Interviewer: The target is an ATPase AAA-type core domain-containing protein from Planctomycetia.

Target sequence: MESSQIKTSLEKKQELLSHHVRLVAKKMSHSLLIYGAQGGMGKSRTVLQVLDEYGVDPVLINSHITPLALYGVLWQHREDSILFFDDVDSMFSSMPHLGLLRSALWGSPRIVTYNSSQLSNLPSSFEFTSRVIFAVNVIPKNDAFKAVLSRCDQFELSATNGEVIEMMRNLSSEGFHGVTPDECVEVIDYIESNAEDRQLSLRLLGPSLRKLKYAHEEGIDWRPLIKSQLSSLGRKQVATKRLDNKSADAKVMKQAIEKHPESPADQQTFFCNTTGKSRASFFRARQRYLKMQEESE

Starting minibinder: SLRDQKKIFSFLLSVLFPDEDGRFRIRIDGNKLILVVNVDDDDADDVELLLRYLRKRFERSGVGEFEIIVRR

Co-folded model of the target and the binder:
């Protein structure tokens, strides 16, 4: 029995999100970060429904807490729990909070430490073996949160332009208000070809089809009308992912050496923890970095 | 199941219409999945396309009834 005959990329994305949550529920992943610009209702609902299927009642953190309160929550739920940080994006702009979350997510063992005279009923350190899920609505603005990101399984809860385009094709497969299916394909192909680095929205489809219909009635070219609409869209923040990987590795390698100048083992731990890459990647990055330093004198 | 359909529909709406949290509400009432949609004139076509897709998606599931309530 098939639960669905043909699934769109977005429906497959929902299934994939559910699988990522299942990995945490089954203790096969200790952390998951779900990010995107959408409101938290879809994220929270999926996470909670999957956890409920496994009989898991997560510790929900959905309001602001202080660093000391966060430390207390991590201590109280340090074992055999899942902590779900939902819609608390303001916490992720705080260095003390991020320091605690980094230590809770990385290491073998994962040791959380709080160095303060304010401790009264809490230990100064402990091992954290529980699991964590984050739902972030707004992309954090600081590098410390990026370090937390690098320690998590990550899932983007936003539609890529390709996924938006695919949905447009599915929505209009039977035509729309006198616009034929073939004409819908022409419009969608034009939008796809002319999107460039802009963030597409499903809200483009209806107006674009109306522009084609109007242009046909008036005997003019519809393409400039749609081009004008596309020009009004906000551009995506450009990310040069491919070329930046080696540059990013070199930066992390420099930090590792500066922080641990006498210990290649500590450099490896820092590099692999920070980049999420293998031991082999560390040795290659280190050798390249040291060769560069020799050549520059 | 109706819970599975609610989960998929909630996901699709949140991804396709970001920043529109108050526009769509989904609930289960007995054997029905109920979608309440707030529509203004500027958005009628893209909402209509979406609702047409969701209805077809629900019909393929065979798991109950789907009711759409449109408000202005």
């Amino acid at each position: 029995m098939e639960s669905s005959q043909i699934k769109t990329s977005l429906e497959k994305k929902q299934e994939l999100l559910s699988h990522h949550v299942r990995l945490v529920a089954k203790k096969m992943s200790h952390s998951l970060l779900i990010y995107g610009a959408q409101g938290g209702m879809g994220k929270s609902r999926t996470v909670l429904q999957v956890l409920d299927e496994y009989g898991v009642d997560p510790v929900l953190i959905n309001s602001h807490i202080t660093p000391l309160a966060l430390y207390g929550v991590l201590w109280q739920h340090r074992e055999d729990s899942i902590l779900f940080f939902d819609d608390v994006d303001s916490m992720f702009s705080s260095m003390p909070h991020l320091g605690l979350l980094r230590s809770a997510l990385w290491g073998s063992p994962r040791i959380v430490t709080y160095n303060s005279s304010q401790l009264s009923n809490l230990p100064s350190s402990f091992e954290f073996t529980s699991r964590v899920i984050f739902a972030v609505n707004v992309i954090p603005k600081n590098d410390a949160f990026k370090a937390v990101l690098s320690r998590c399984d990550q899932f983007e809860l936003s539609a890529t332009n390709g996924e938006v385009i695919e949905m447009m094709r599915n929505l209009s497969s039977e035509g729309f208000h006198g616009v034929t299916p073939d004409e819908c394909v022409e419009v969608i192909d034009y939008i796809e070809s002319n999107a460039e680095d802009r963030q597409l929205s499903l809200r483009l489809l209806g107006p674009s089809l109306r522009k084609l219909k109007y242009a046909h009635e008036e005997g003019i070219d519809w393409r400039p009308l749609i081009k004008s609409q596309l020009s009004s869209l906000g551009r995506k923040q450009v990310a040069t992912k491919r070329l930046d990987n080696k540059s990013a590795d070199a930066k992390v390698m420099k930090q590792a050496i500066e922080k641990h100048p006498e210990s290649p083992a500590d450099q490896q731990t820092f590099f692999c923890n920070t980049t999420g890459k293998s031991r082999a990647s560390f040795f290659r990055a280190r050798q390249r970095y040291l060769k560069m330093q020799e050549e520059s004198e | 199941s109706l819970r599975d359909q609610k989960k998929i529909f909630s996901f699709l709406l949140s991804v396709l219409f970001p920043d529109e949290d108050g526009r769509f509400r989904i609930r289960i009432d007995g054997n029905k999945l109920i979608l309440v949609v707030n529509v203004d004139d500027d958005d009628a076509d893209d909402v209509e396309l979406l609702l047409r897709y969701l209805r077809k998606r629900f019909e393929r599931s065979g798991v109950g009834e789907f009711e759409i309530i449109v408000r202005r």

All structures and binding effects here are computed predictions, not measurements.

The binder's Tyr53, in helix 2, hydrogen-bonds to target Glu11 and rests against Met167, Asn170 and Leu171. Would Y53I improve binding?

Designer: No, it is a large predicted setback. No reliable pose emerges, so I can only infer that a shorter, branched side chain cannot replace the ring.

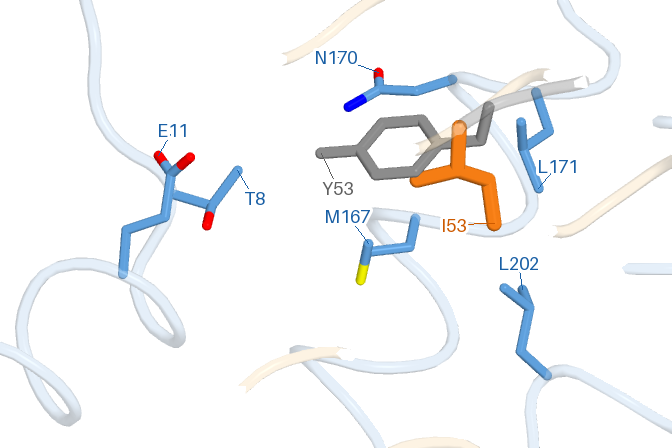
Y53I, with the old side chain gray, the new one orange, and target residues including Glu11, Met167, Asn170 and Leu171 blue. Throughout, dashed lines are the polar contacts of just the one model drawn; the text follows the consensus of the predictions, so the two can differ.

Interviewer: The binder's loop residue Asp19 has no lasting target contact. What is your verdict on D19E?

Designer: Neutral; predicted binding is flat. Glutamate finds no steady partner either, so the extra length seems to add nothing. Asp19 stays.

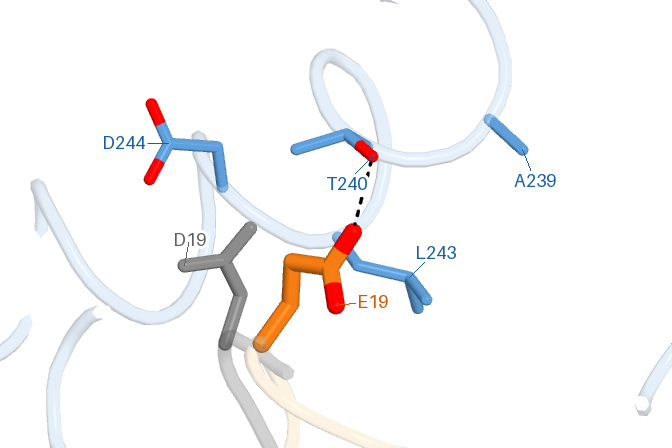
D19E near target Ala239, Thr240, Leu243 and Asp244, with the old binder overlaid on the new pose.

Interviewer: Back at Tyr53, with its hydrogen bond to target Glu11, is binding gained or reduced with Y53F?

Designer: Gained, in the prediction, and this becomes the working design. Phenylalanine loses that bond but still meets target Met167, Asn170 and Leu171, and adds Thr8. This largely nonpolar patch apparently prefers the ring without its hydroxyl.

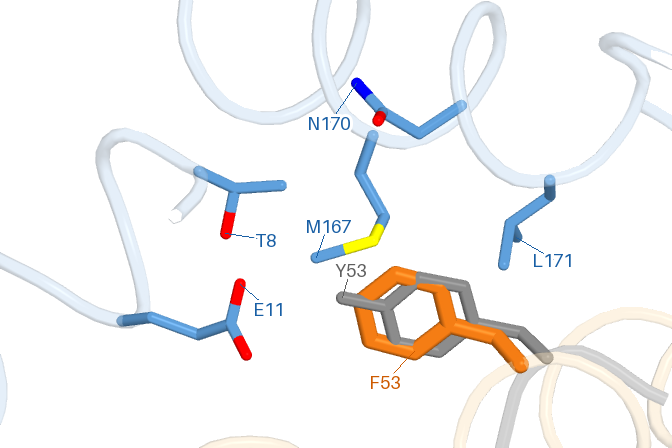
Y53F with target Thr8, Glu11, Met167, Asn170 and Leu171.

Interviewer: Leu13, in binder helix 1, only grazes target Met41. Is L13V worth pursuing?

Designer: Yes, it is predicted to bind better and is carried forward. Valine makes no steady target contact, so its own contacts don't explain the gain. The effect may be indirect: binder Ile8 now reaches target Gln14, and binder Asp46 bonds to target Gly206, though a salt bridge to target Arg203 goes.

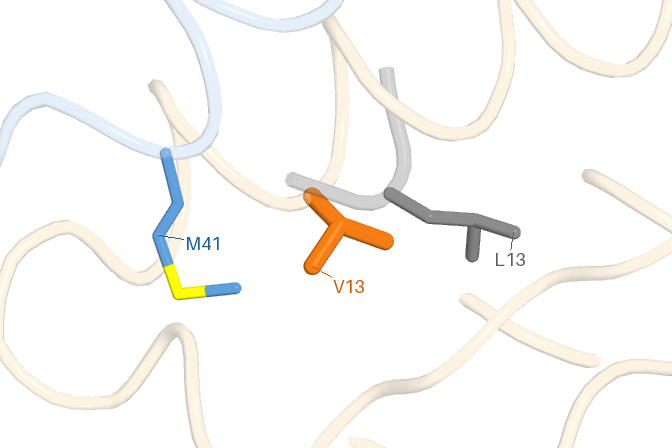
L13V beside target Met41.

Interviewer: Arg60, in binder helix 2, brushes target Gln5. Which way does binding move with R60E?

Designer: Neither way, as modelled, so Arg60 remains. Glutamate settles against Gln5, and the tolerated reversal suggests that charge matters little here.

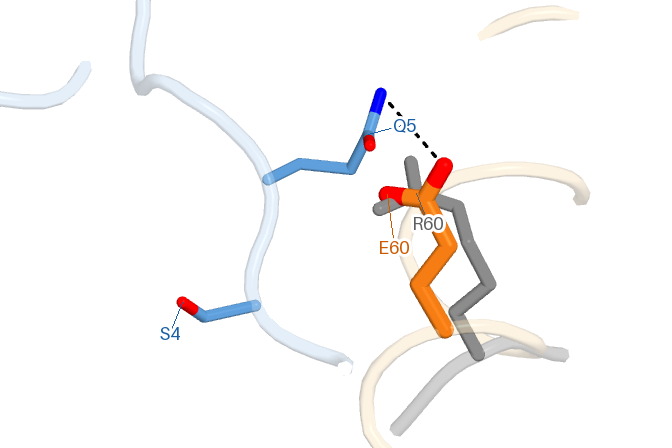
R60E with target Ser4 and Gln5.

Interviewer: Asp46, in binder helix 2, lies against target Arg203 and hydrogen-bonds to the Gly206 backbone. Would D46R improve on the working design?

Designer: No, predicted binding suffers, and the swap is dropped. Arginine touches target Leu202 and Arg203, but loses the backbone bond and brings two positive charges together. Both changes probably hurt.

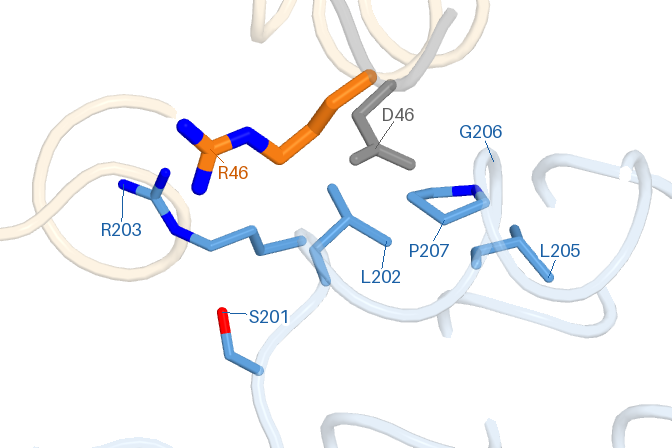
D46R with target Leu202, Arg203, Gly206 and their neighbours.

Interviewer: Pro18, in the loop after binder helix 1, leans on target Gln38. How do you judge P18G?

Designer: Favourable; predicted binding rises sharply, and the swap joins the working design. Glycine only skims target Gly39 and Gly40, but binder Asp4 gains a salt bridge to target Arg22, and binder Lys7 reaches target Val50. A more flexible loop may let helix 1 seat better, despite some lost packing.

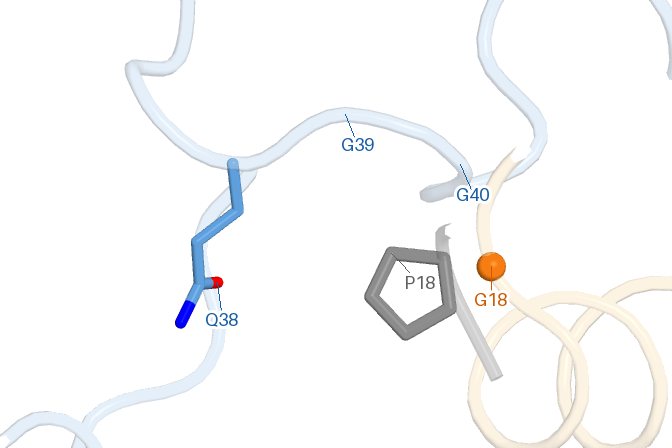
P18G with target Gln38, Gly39 and Gly40.

Interviewer: Leu16, in binder helix 1, contacts target Leu202 and Arg203. Does L16W gain or lose binding?

Designer: Neither; computed binding is about unchanged, and Leu16 stays. Tryptophan keeps both partners, reaches target Leu171 and bonds through its backbone to Arg203. Binder Asp45 meanwhile loses target Phe176 and Arg210, which may cancel the benefit.

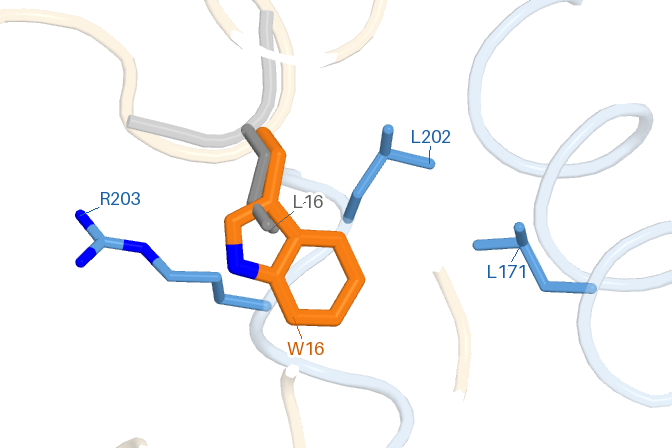
L16W with target Leu171, Leu202 and Arg203.

Interviewer: Arg3, early in binder helix 1, sits against target Glu53. Is the R3F candidate worth pursuing?

Designer: Not for binding, which is predicted to stay level, so Arg3 is kept. Phenylalanine touches the same glutamate, suggesting that this contact needs no positive charge.

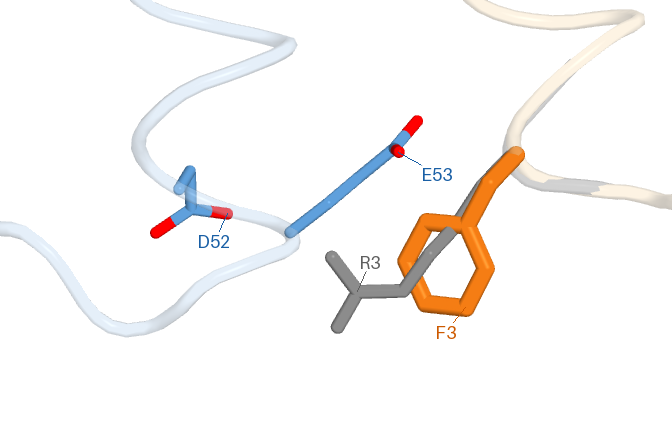
R3F with target Asp52 and Glu53.

Interviewer: Phe11, in binder helix 1, nestles among target Leu10, Gln14, Met41 and Leu157. In which direction does F11V take binding?

Designer: Steeply downward in the prediction, so Phe11 stays. Valine touches only target Gln14 and Glu15, and binder Asp4 loses its salt bridge. Valine is probably too short to fill the hydrophobic pocket.

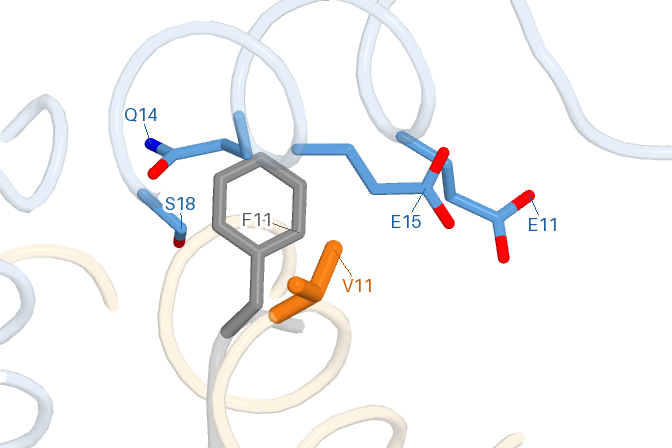
F11V with target Glu11, Gln14, Glu15 and Ser18, the old binder overlaid on the new pose.

Interviewer: Arg52, in binder helix 2, hydrogen-bonds to the backbone of target Leu171 and Gly175. Would moving to R52H be an improvement?

Designer: No, it is a major setback for modelled binding and is set aside. Histidine rests on target Phe176, both bonds disappear and the pose shifts. It likely lacks the reach to donate hydrogen bonds to those carbonyls.

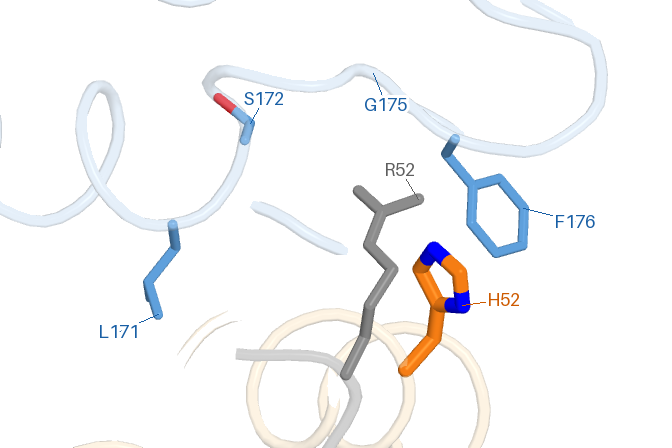
R52H with target Leu171, Ser172, Gly175 and Phe176.

Interviewer: Leu50, in binder helix 2, has only glancing contact with target Leu171. What verdict does L50A get?

Designer: Unfavourable; expected binding falls a long way, and Leu50 is retained. Alanine grazes Leu171 too, so that contact doesn't explain it. Helix 1 loses contacts through Asp4, Lys7 and Ile8, hinting that leucine supports the binder's own fold.

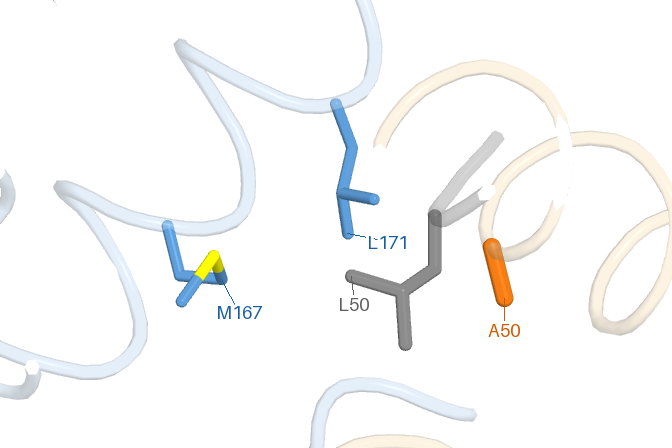
L50A with target Met167 and Leu171.

Interviewer: Returning to Arg52 and its bonds to the target backbone, is binding gained or reduced with R52F?

Designer: Greatly reduced, by prediction, so arginine stays. Phenylalanine lies against target Phe176 and His177, and the pose shifts again. As with histidine, ring packing seems a poor substitute for those hydrogen bonds.

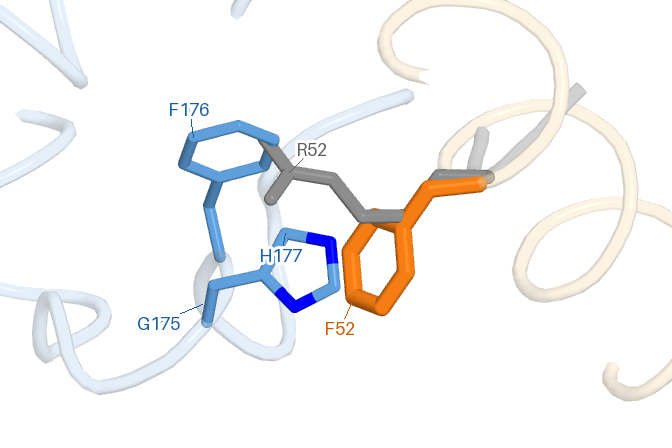
R52F with target Gly175, Phe176 and His177, the old binder overlaid on the new pose.

Interviewer: Lys7, in binder helix 1, touches target Gln49 and Val50 and forms a salt bridge with Glu53, close to the positive Arg22. Is K7L worth taking further?

Designer: Not for binding; the prediction is about the same, and Lys7 remains. Leucine still touches Gln49 and Val50. Losing the salt bridge may be offset by losing the repulsion from Arg22.

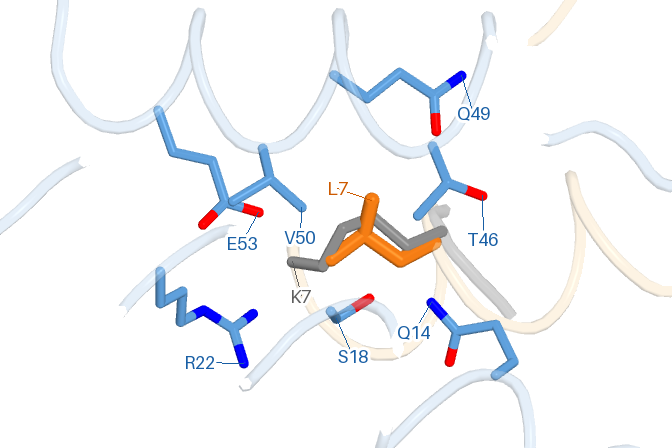
K7L with target residues including Arg22, Gln49, Val50 and Glu53.

Interviewer: Which candidate is best overall?

Designer: The one carrying Y53F, L13V and P18G, which is predicted to bind far better than the start.

Its sequence: SLRDQKKIFSFLVSVLFGDEDGRFRIRIDGNKLILVVNVDDDDADDVELLLRFLRKRFERSGVGEFEIIVRR

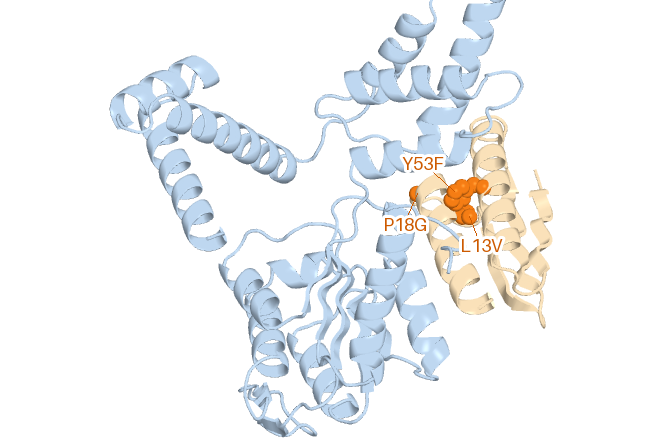
The final complex, with the target pale blue, the binder pale orange and the side chains that differ from the start as orange spheres.

Interviewer: What does this target want from a binder?

Designer: The predictions favor an aromatic anchor on each binder helix: Phe11 against target Leu10, Met41 and Leu157, and Phe53 against target Met167 and Leu171, where it does better than tyrosine. They also favor two polar side chains that bond to the target's backbone: Arg52 reaching Leu171 and Gly175, and Asp46 reaching Gly206 beside the positive Arg203.

Binder positions with little direct contact matter too. Glycine is preferred at 18, valine at 13 and leucine at 50, probably for how they shape and seat the binder. The swaps at 3, 7, 16, 19 and 60 make little predicted difference.

The predictions argue against replacing either anchor with a small branched side chain, putting histidine or phenylalanine at 52, placing a positive charge at 46, or trimming 50 to alanine.